# Side-chain swaps in a minibinder against a DUF1697 protein

The target is a DUF1697 domain-containing protein from Bacillota: MKIKKITSDRNEIAIVKSSGHRESENFDMEDKRRKYAVLFRGINAGGKNIVKMNDLKQFLLGLELQNVQTYIQSGNAVLESDLDETALQDKIHDGFIGRFGFESGVIIRNIEEMRALIGQLPFTRDEIAAAEAADSQVEHLYVYFLDSPPEQIRIDLICEGDDGPDRLSAGKRELYLLCHQSVRKSKLAVRMSKTFDMATGRNWKSVCKLYQMMAGIPVSCTV

The starting design is an 88-residue minibinder: MSEREEFRAIKKAIKSPKQREIFTEIAIKLAAKSDRILSEKLRIAARIVRGDEEARKELIEFIRKYRAKKILDKEEMETLLEIFGKNQ

The site on the target is mostly helical. Ile153 and Leu157 form a small hydrophobic patch, bordered by the acidic Glu151, Asp156 and Glu160 and the basic Arg154, Arg191 and Lys194.

The binder meets this surface with three helices. Its Phe7 on helix 1, Ala27 and Ile28 on helix 2, and Leu38 and Leu42 on helix 3 cover the patch. Around them, its Arg4, Lys11, Glu21, Glu25 and Asp35 pair with opposite charges on the target.

All structures and binding outcomes here are a model's predictions, and none comes from an experiment. Each variant is made from, and compared with, the parent sequence, meaning the most promising design at that point.

## A27I

With A27I, the design is much less likely to bind, by the model. In the parent sequence, Ala27 on helix 2 rests its methyl group against target Leu157. The variant cannot be placed reliably on the target, so there are no new contacts to inspect. Isoleucine branches right beside the backbone, and that shape may be hard to fit between the helix and Leu157. Ala27 stays.

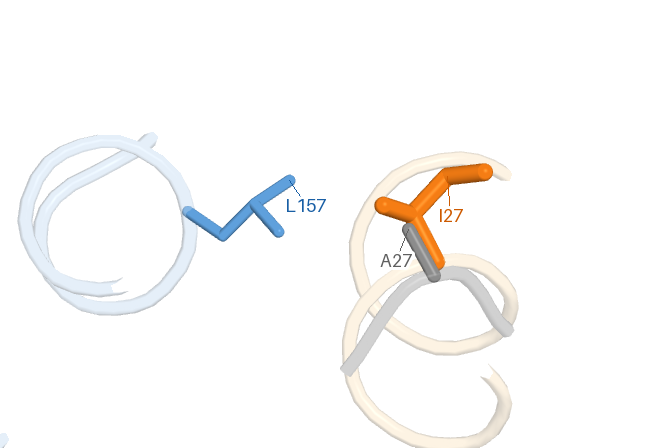
A27I beside target Leu157, with the old side chain in gray, the new one in orange and the target residue in blue. In every panel, a dashed line is a polar contact in that particular model; some don't hold up in repeat predictions, and the text doesn't count them.

## E25W

The swap E25W makes predicted binding far less likely. Glu25, on the binder's helix 2, forms salt bridges with target Arg191 and Lys194, and with tryptophan there the model finds no convincing complex. A large neutral ring cannot replace that charge pairing, so lost attraction, added bulk or both may be responsible. The swap is dropped.

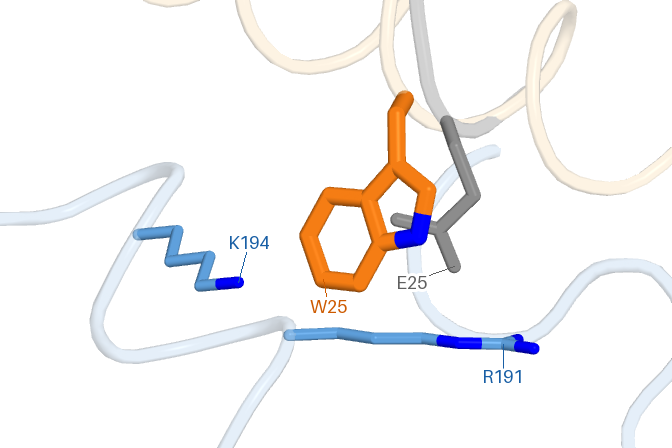
E25W with target Arg191 and Lys194.

## A32G

The model rates A32G more likely to bind, and this variant becomes the parent sequence. Ala32 on helix 2 only grazes target Lys194 and Thr195, and glycine does the same, so the contacts do not explain the gain. Glycine usually destabilizes a helix, but here the extra room or backbone freedom may help the binder settle against the target.

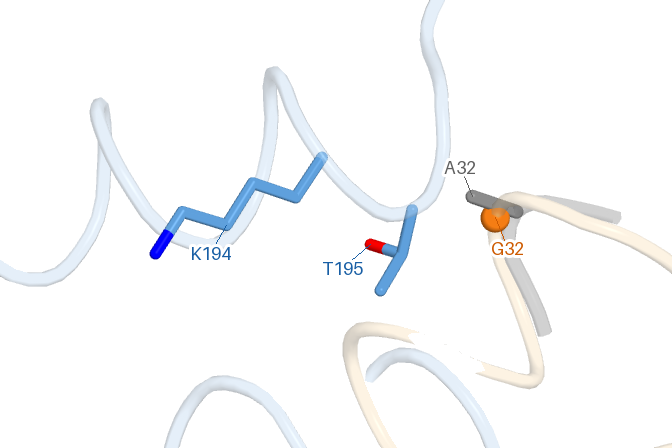
A32G near target Lys194 and Thr195.

## R4S + F7L

Together, R4S + F7L leave the design much less likely to bind in the model, and neither is kept. Both positions are on helix 1. Arg4 lies against target Gln152 and Ile153 and pairs with Asp156, while Phe7 spreads across Ile153, Asp156, Leu157 and Glu160.

The variant has no dependable bound arrangement. Serine gives up arginine's reach and charge, and leucine offers less surface than an aromatic ring. Either loss could account for the result.

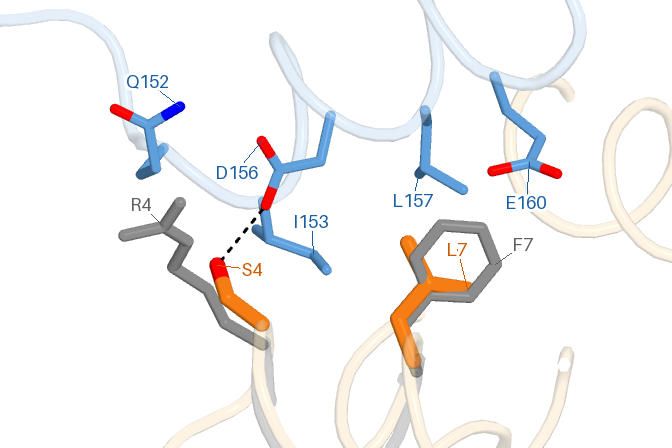
R4S + F7L with target Gln152, Ile153, Asp156, Leu157 and Glu160.

## K11R

By the model, K11R is far less likely to bind. Lys11 on helix 1 lies against target Glu160 and forms a salt bridge with it, and arginine preserves both interactions. The difference appears elsewhere, as binder Glu3 and Leu38 lose contact with target Ile153.

Accommodating the larger charged group may shift the binder slightly on the hydrophobic patch. Even a swap that conserves charge can disturb other parts of an interface. The parent sequence retains lysine.

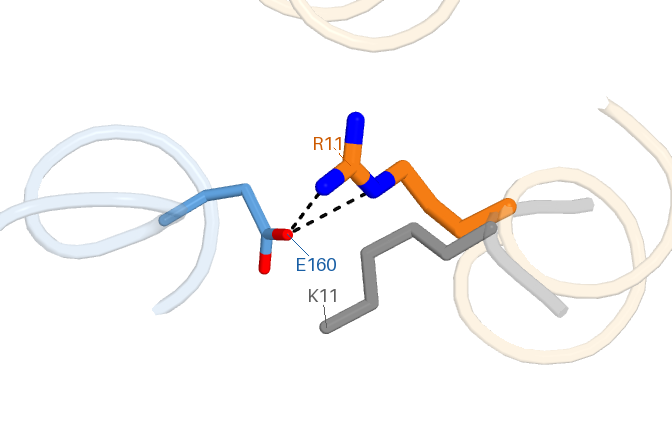
K11R beside target Glu160.

## T24Y + A27L + L38F

The combination T24Y + A27L + L38F sharply lowers the predicted likelihood of binding and is set aside. In the parent sequence, Thr24 and Ala27 on helix 2 and Leu38 on helix 3 all touch target Leu157. Thr24 also reaches Glu160, and Leu38 reaches Ile153.

The model cannot settle on a position for this variant. Enlarging three side chains around the same leucine plausibly overcrowds it, but the result cannot be assigned to any single swap.

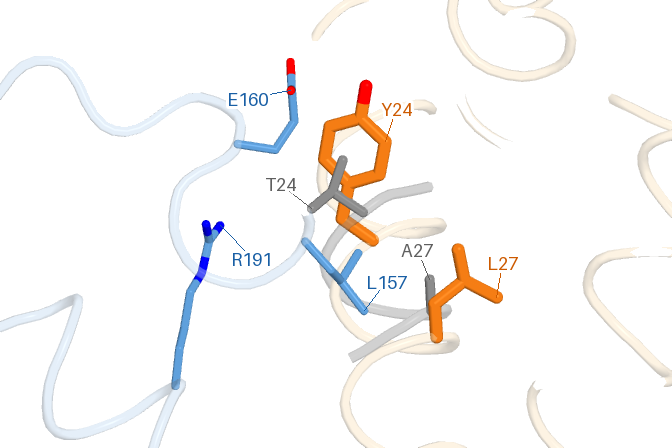
T24Y and A27L with target Leu157, Glu160 and Arg191.

## A27L + D35S

With A27L + D35S, the design is more likely to bind, by the model, and both swaps join the parent sequence. Leu27 keeps alanine's contact with target Leu157. On helix 3, Asp35 forms a salt bridge with target Arg154 but also sits near the negative Glu151, whereas Ser35 hydrogen bonds to both. Binder Ala31 also regains the close fit against Arg154 seen in the starting design.

A neutral hydroxyl probably suits this spot of mixed charge because it bonds without repulsion. Leucine, which branches farther from the backbone, may fit where isoleucine does not. Neither swap is tested alone, so their separate contributions are unknown.

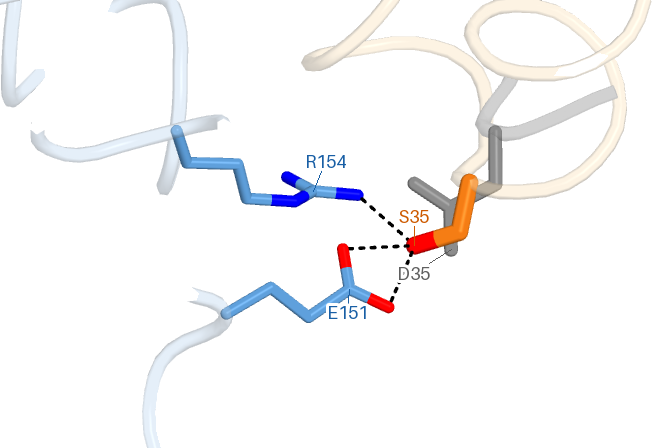
D35S with target Glu151 and Arg154.

## E3R

The variant E3R is about as likely to bind as the parent sequence, according to the model. Glu3 on helix 1 leans against target Ile153. Arginine keeps that contact and adds a salt bridge to Glu151. An ion pair at the rim of an interface competes with water and restrains a flexible side chain, which may cancel its benefit. The swap is not carried forward.

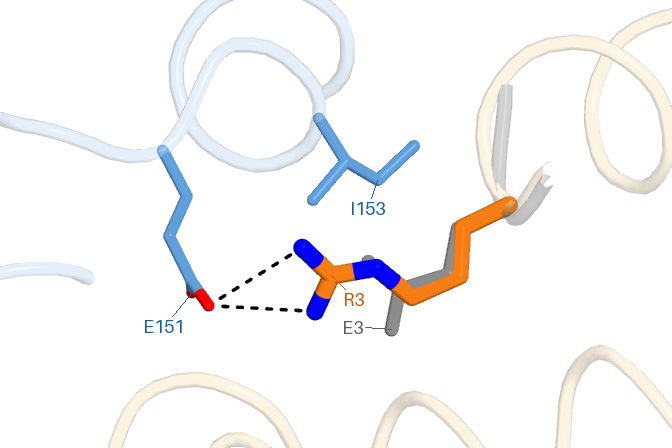
E3R with target Glu151 and Ile153.

## R4Y + A31E

Predicted binding becomes much less likely with R4Y + A31E, so the parent sequence stands. Arg4 touches target Gln152 and pairs with Asp156. Ala31, on helix 2, sits against target Arg154 and hydrogen bonds to it through the backbone.

No trustworthy complex emerges for the variant. Tyrosine cannot supply the salt bridge, and although glutamate complements Arg154 in charge, it may be too large for so close an approach. Either swap could be at fault.

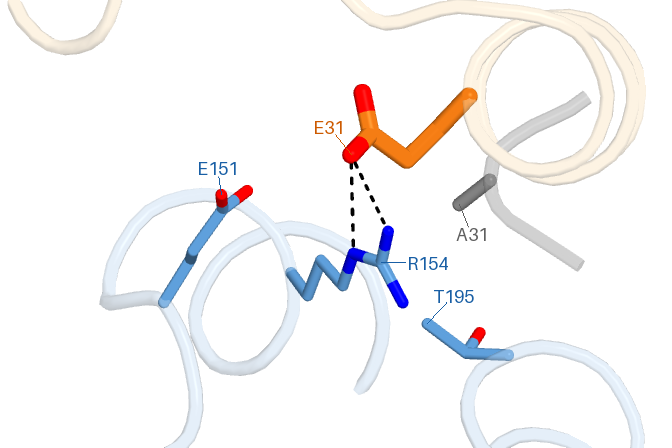
A31E among target Glu151, Arg154 and Thr195.

## K11R + A31W

The model finds K11R + A31W far less likely to bind, and both swaps are discarded. The parent sequence pairs Lys11 with target Glu160 and holds Ala31 against Arg154, while the variant's placement is too uncertain to describe. Tryptophan may well be too bulky at position 31. However, K11R is already very unfavorable alone, so this variant says little about tryptophan itself.

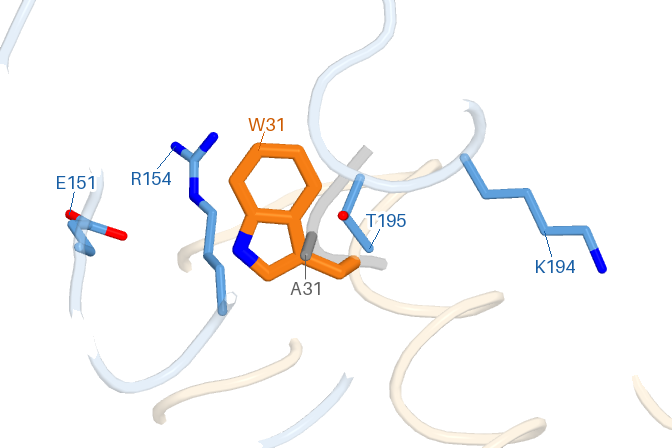
A31W with target Glu151, Arg154, Lys194 and Thr195.

## L38V

On its own, L38V makes the design much less likely to bind in the model. Leu38 reaches from helix 3 to target Ile153 and Leu157, whereas valine only brushes Leu157. Binder Ala31 also loses its snug contact with Arg154. Valine is hydrophobic too, but it is a carbon shorter and apparently cannot span the distance to the patch. Leucine remains.

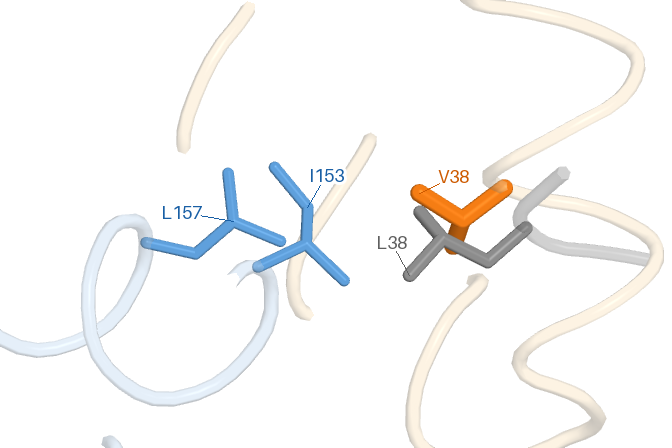
L38V with target Ile153 and Leu157.

## G32L

For G32L, the model judges binding far less likely. Gly32 makes only glancing contact with target Arg154, Lys194 and Thr195, while leucine extends to Asp197. That places a hydrophobic group against a charged one and may hold helix 2 away from the target. Since glycine also outperforms alanine, this position seems to favor minimal bulk. Gly32 is kept.

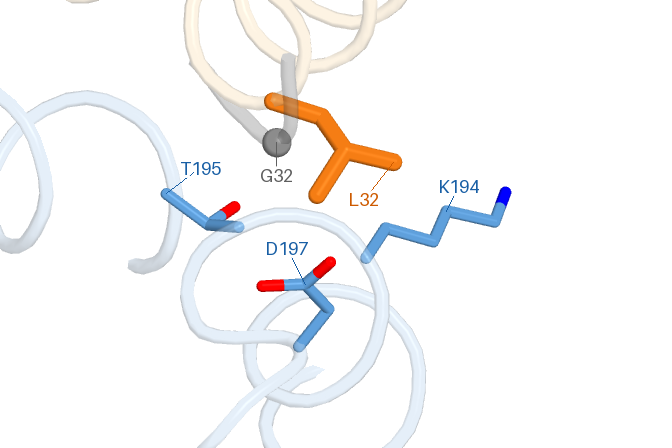
G32L with target Lys194, Thr195 and Asp197.

## R4H + T24Y + I28W

The variant R4H + T24Y + I28W is predicted to be much less likely to bind and goes no further. In the parent sequence, Arg4 pairs with target Asp156, Thr24 meets Leu157 and Glu160, and Ile28 nestles among Leu157, Arg191 and Lys194.

The model gives no reliable picture of the new interface. Histidine is shorter than arginine and mostly neutral, and the aromatic rings may crowd the face of helix 2. T24Y has now appeared in two poor variants, but always with other swaps, so its own effect is unresolved.

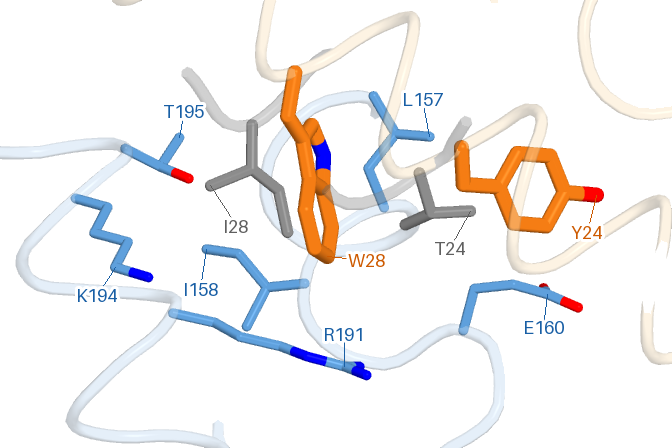
T24Y and I28W with target Leu157, Ile158, Glu160, Arg191, Lys194 and Thr195.

## E3D + R20K + K41M

Together, E3D + R20K + K41M make binding more likely, by the model, and all three enter the parent sequence. Asp3 touches target Ile153 as glutamate does. Position 20 on helix 2 just skims Glu160 with either side chain, and position 41 on helix 3 has no consistent contact with the target before or after.

These contacts offer no explanation for the gain. An effect on the binder's own fold or surface charge is possible, and no single swap can take the credit.

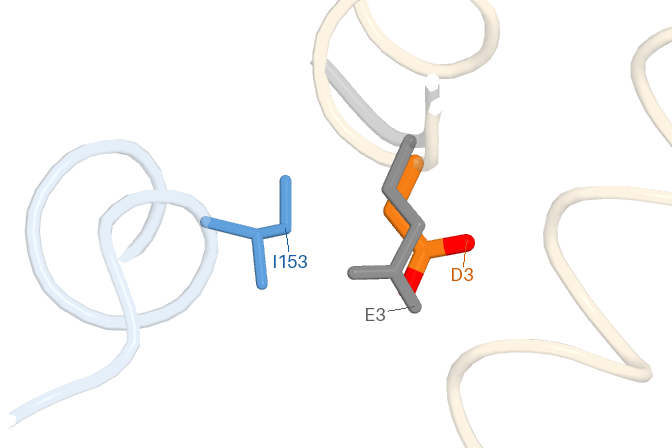
E3D beside target Ile153.

## E25K + A31V

With E25K + A31V, the modelled likelihood of binding falls steeply, and the parent sequence is unchanged. Glu25 pairs with target Arg191 and Lys194, and Ala31 fits against Arg154, but the variant finds no well-defined place on the target.

Lysine would bring a positive charge toward basic residues, and valine would add a branch where the backbone comes close to the target. Both explanations agree with earlier variants, although this one cannot separate them.

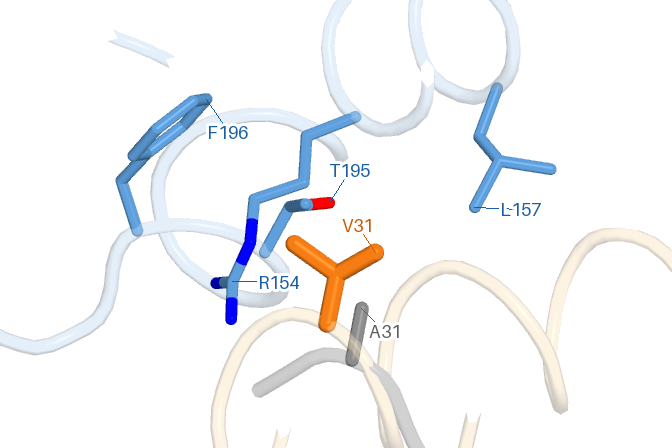
A31V, overlaid on the parent sequence's pose, with target Arg154, Leu157, Thr195 and Phe196.

## L42M

The swap L42M leaves the predicted likelihood of binding essentially unchanged. Leu42 on helix 3 touches target Ile153, and so does methionine. The two side chains are hydrophobic and similar in volume, which seems sufficient at this position. The parent sequence keeps leucine.

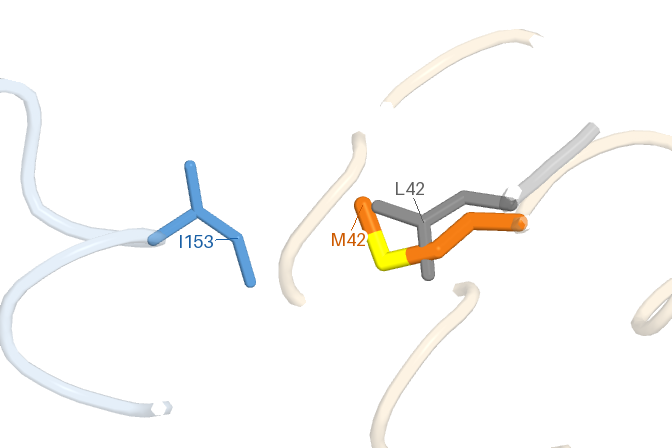
L42M beside target Ile153.

## F7Q + K20R

By the model, F7Q + K20R is much less likely to bind, and it is not adopted. Phe7 covers target Ile153, Leu157 and Glu160, while glutamine keeps only Ile153 and Leu157. Arg20 lacks lysine's faint contact with Glu160. Elsewhere, binder Leu42 loses touch with Ile153, and binder Glu21 gains a salt bridge to Arg191.

A polar amide on the hydrophobic patch is the more plausible cause, since earlier parent sequences tolerate Arg20, but the swaps are not separated. The added salt bridge evidently does not compensate.

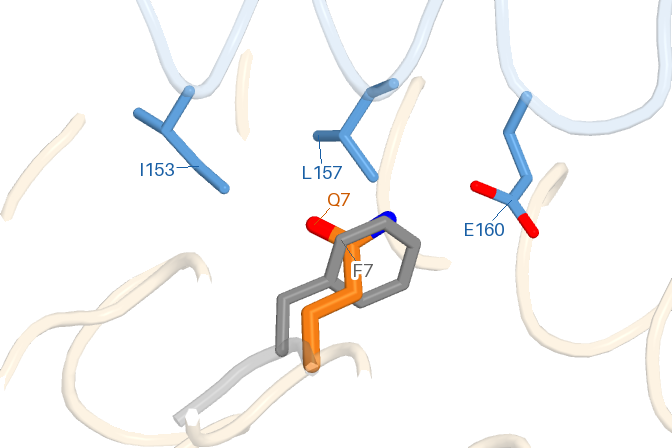
F7Q with target Ile153, Leu157 and Glu160.

## The resulting design

The best design overall carries E3D + R20K + A27L + A32G + D35S + K41M. The model rates it far more likely to bind than the starting design and is confident in its predicted interface.

Its sequence is: MSDREEFRAIKKAIKSPKQKEIFTEILIKLAGKSSRILSEMLRIAARIVRGDEEARKELIEFIRKYRAKKILDKEEMETLLEIFGKNQ

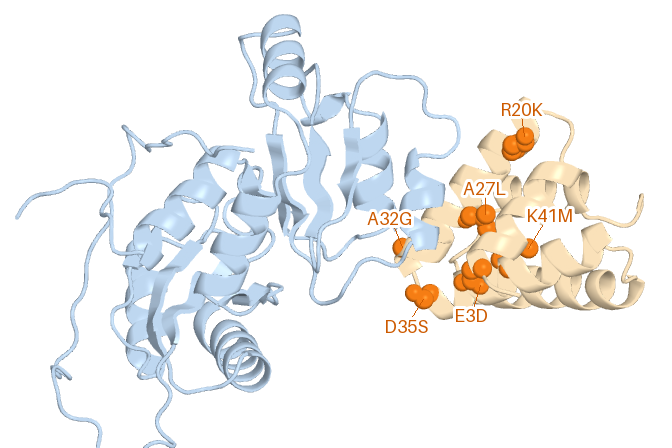
The whole final complex, with the target in pale blue, the binder in pale orange and the side chains that differ from the start as orange spheres.

## What this target wants from a binder

The predictions favor a closely fitted hydrophobic cover over target Ile153 and Leu157. On the binder, that means an aromatic Phe7, aliphatic Leu27 and Ile28, the full reach of Leu38, and leucine or methionine at position 42.

Around this core, the favored designs match the target's charges: binder Arg4 with Asp156, Lys11 with Glu160, and Glu25 with Arg191 and Lys194. Where target Glu151 and Arg154 lie together, the best design uses a neutral, hydrogen-bonding Ser35. It stays small at Ala31, whose backbone bonds to Arg154, and at neighboring Gly32. Binder position 3 tolerates either charge.

The predictions argue against isoleucine at binder position 27, tryptophan at 25, arginine at 11, valine at 38 and leucine at 32, each very unfavorable alone. With less certainty, because the swaps come in combinations, they also discourage replacing Arg4 or Phe7 and enlarging positions 24, 28 or 31. Overall, they favor preserving the fit over the hydrophobic patch above adding salt bridges at its rim.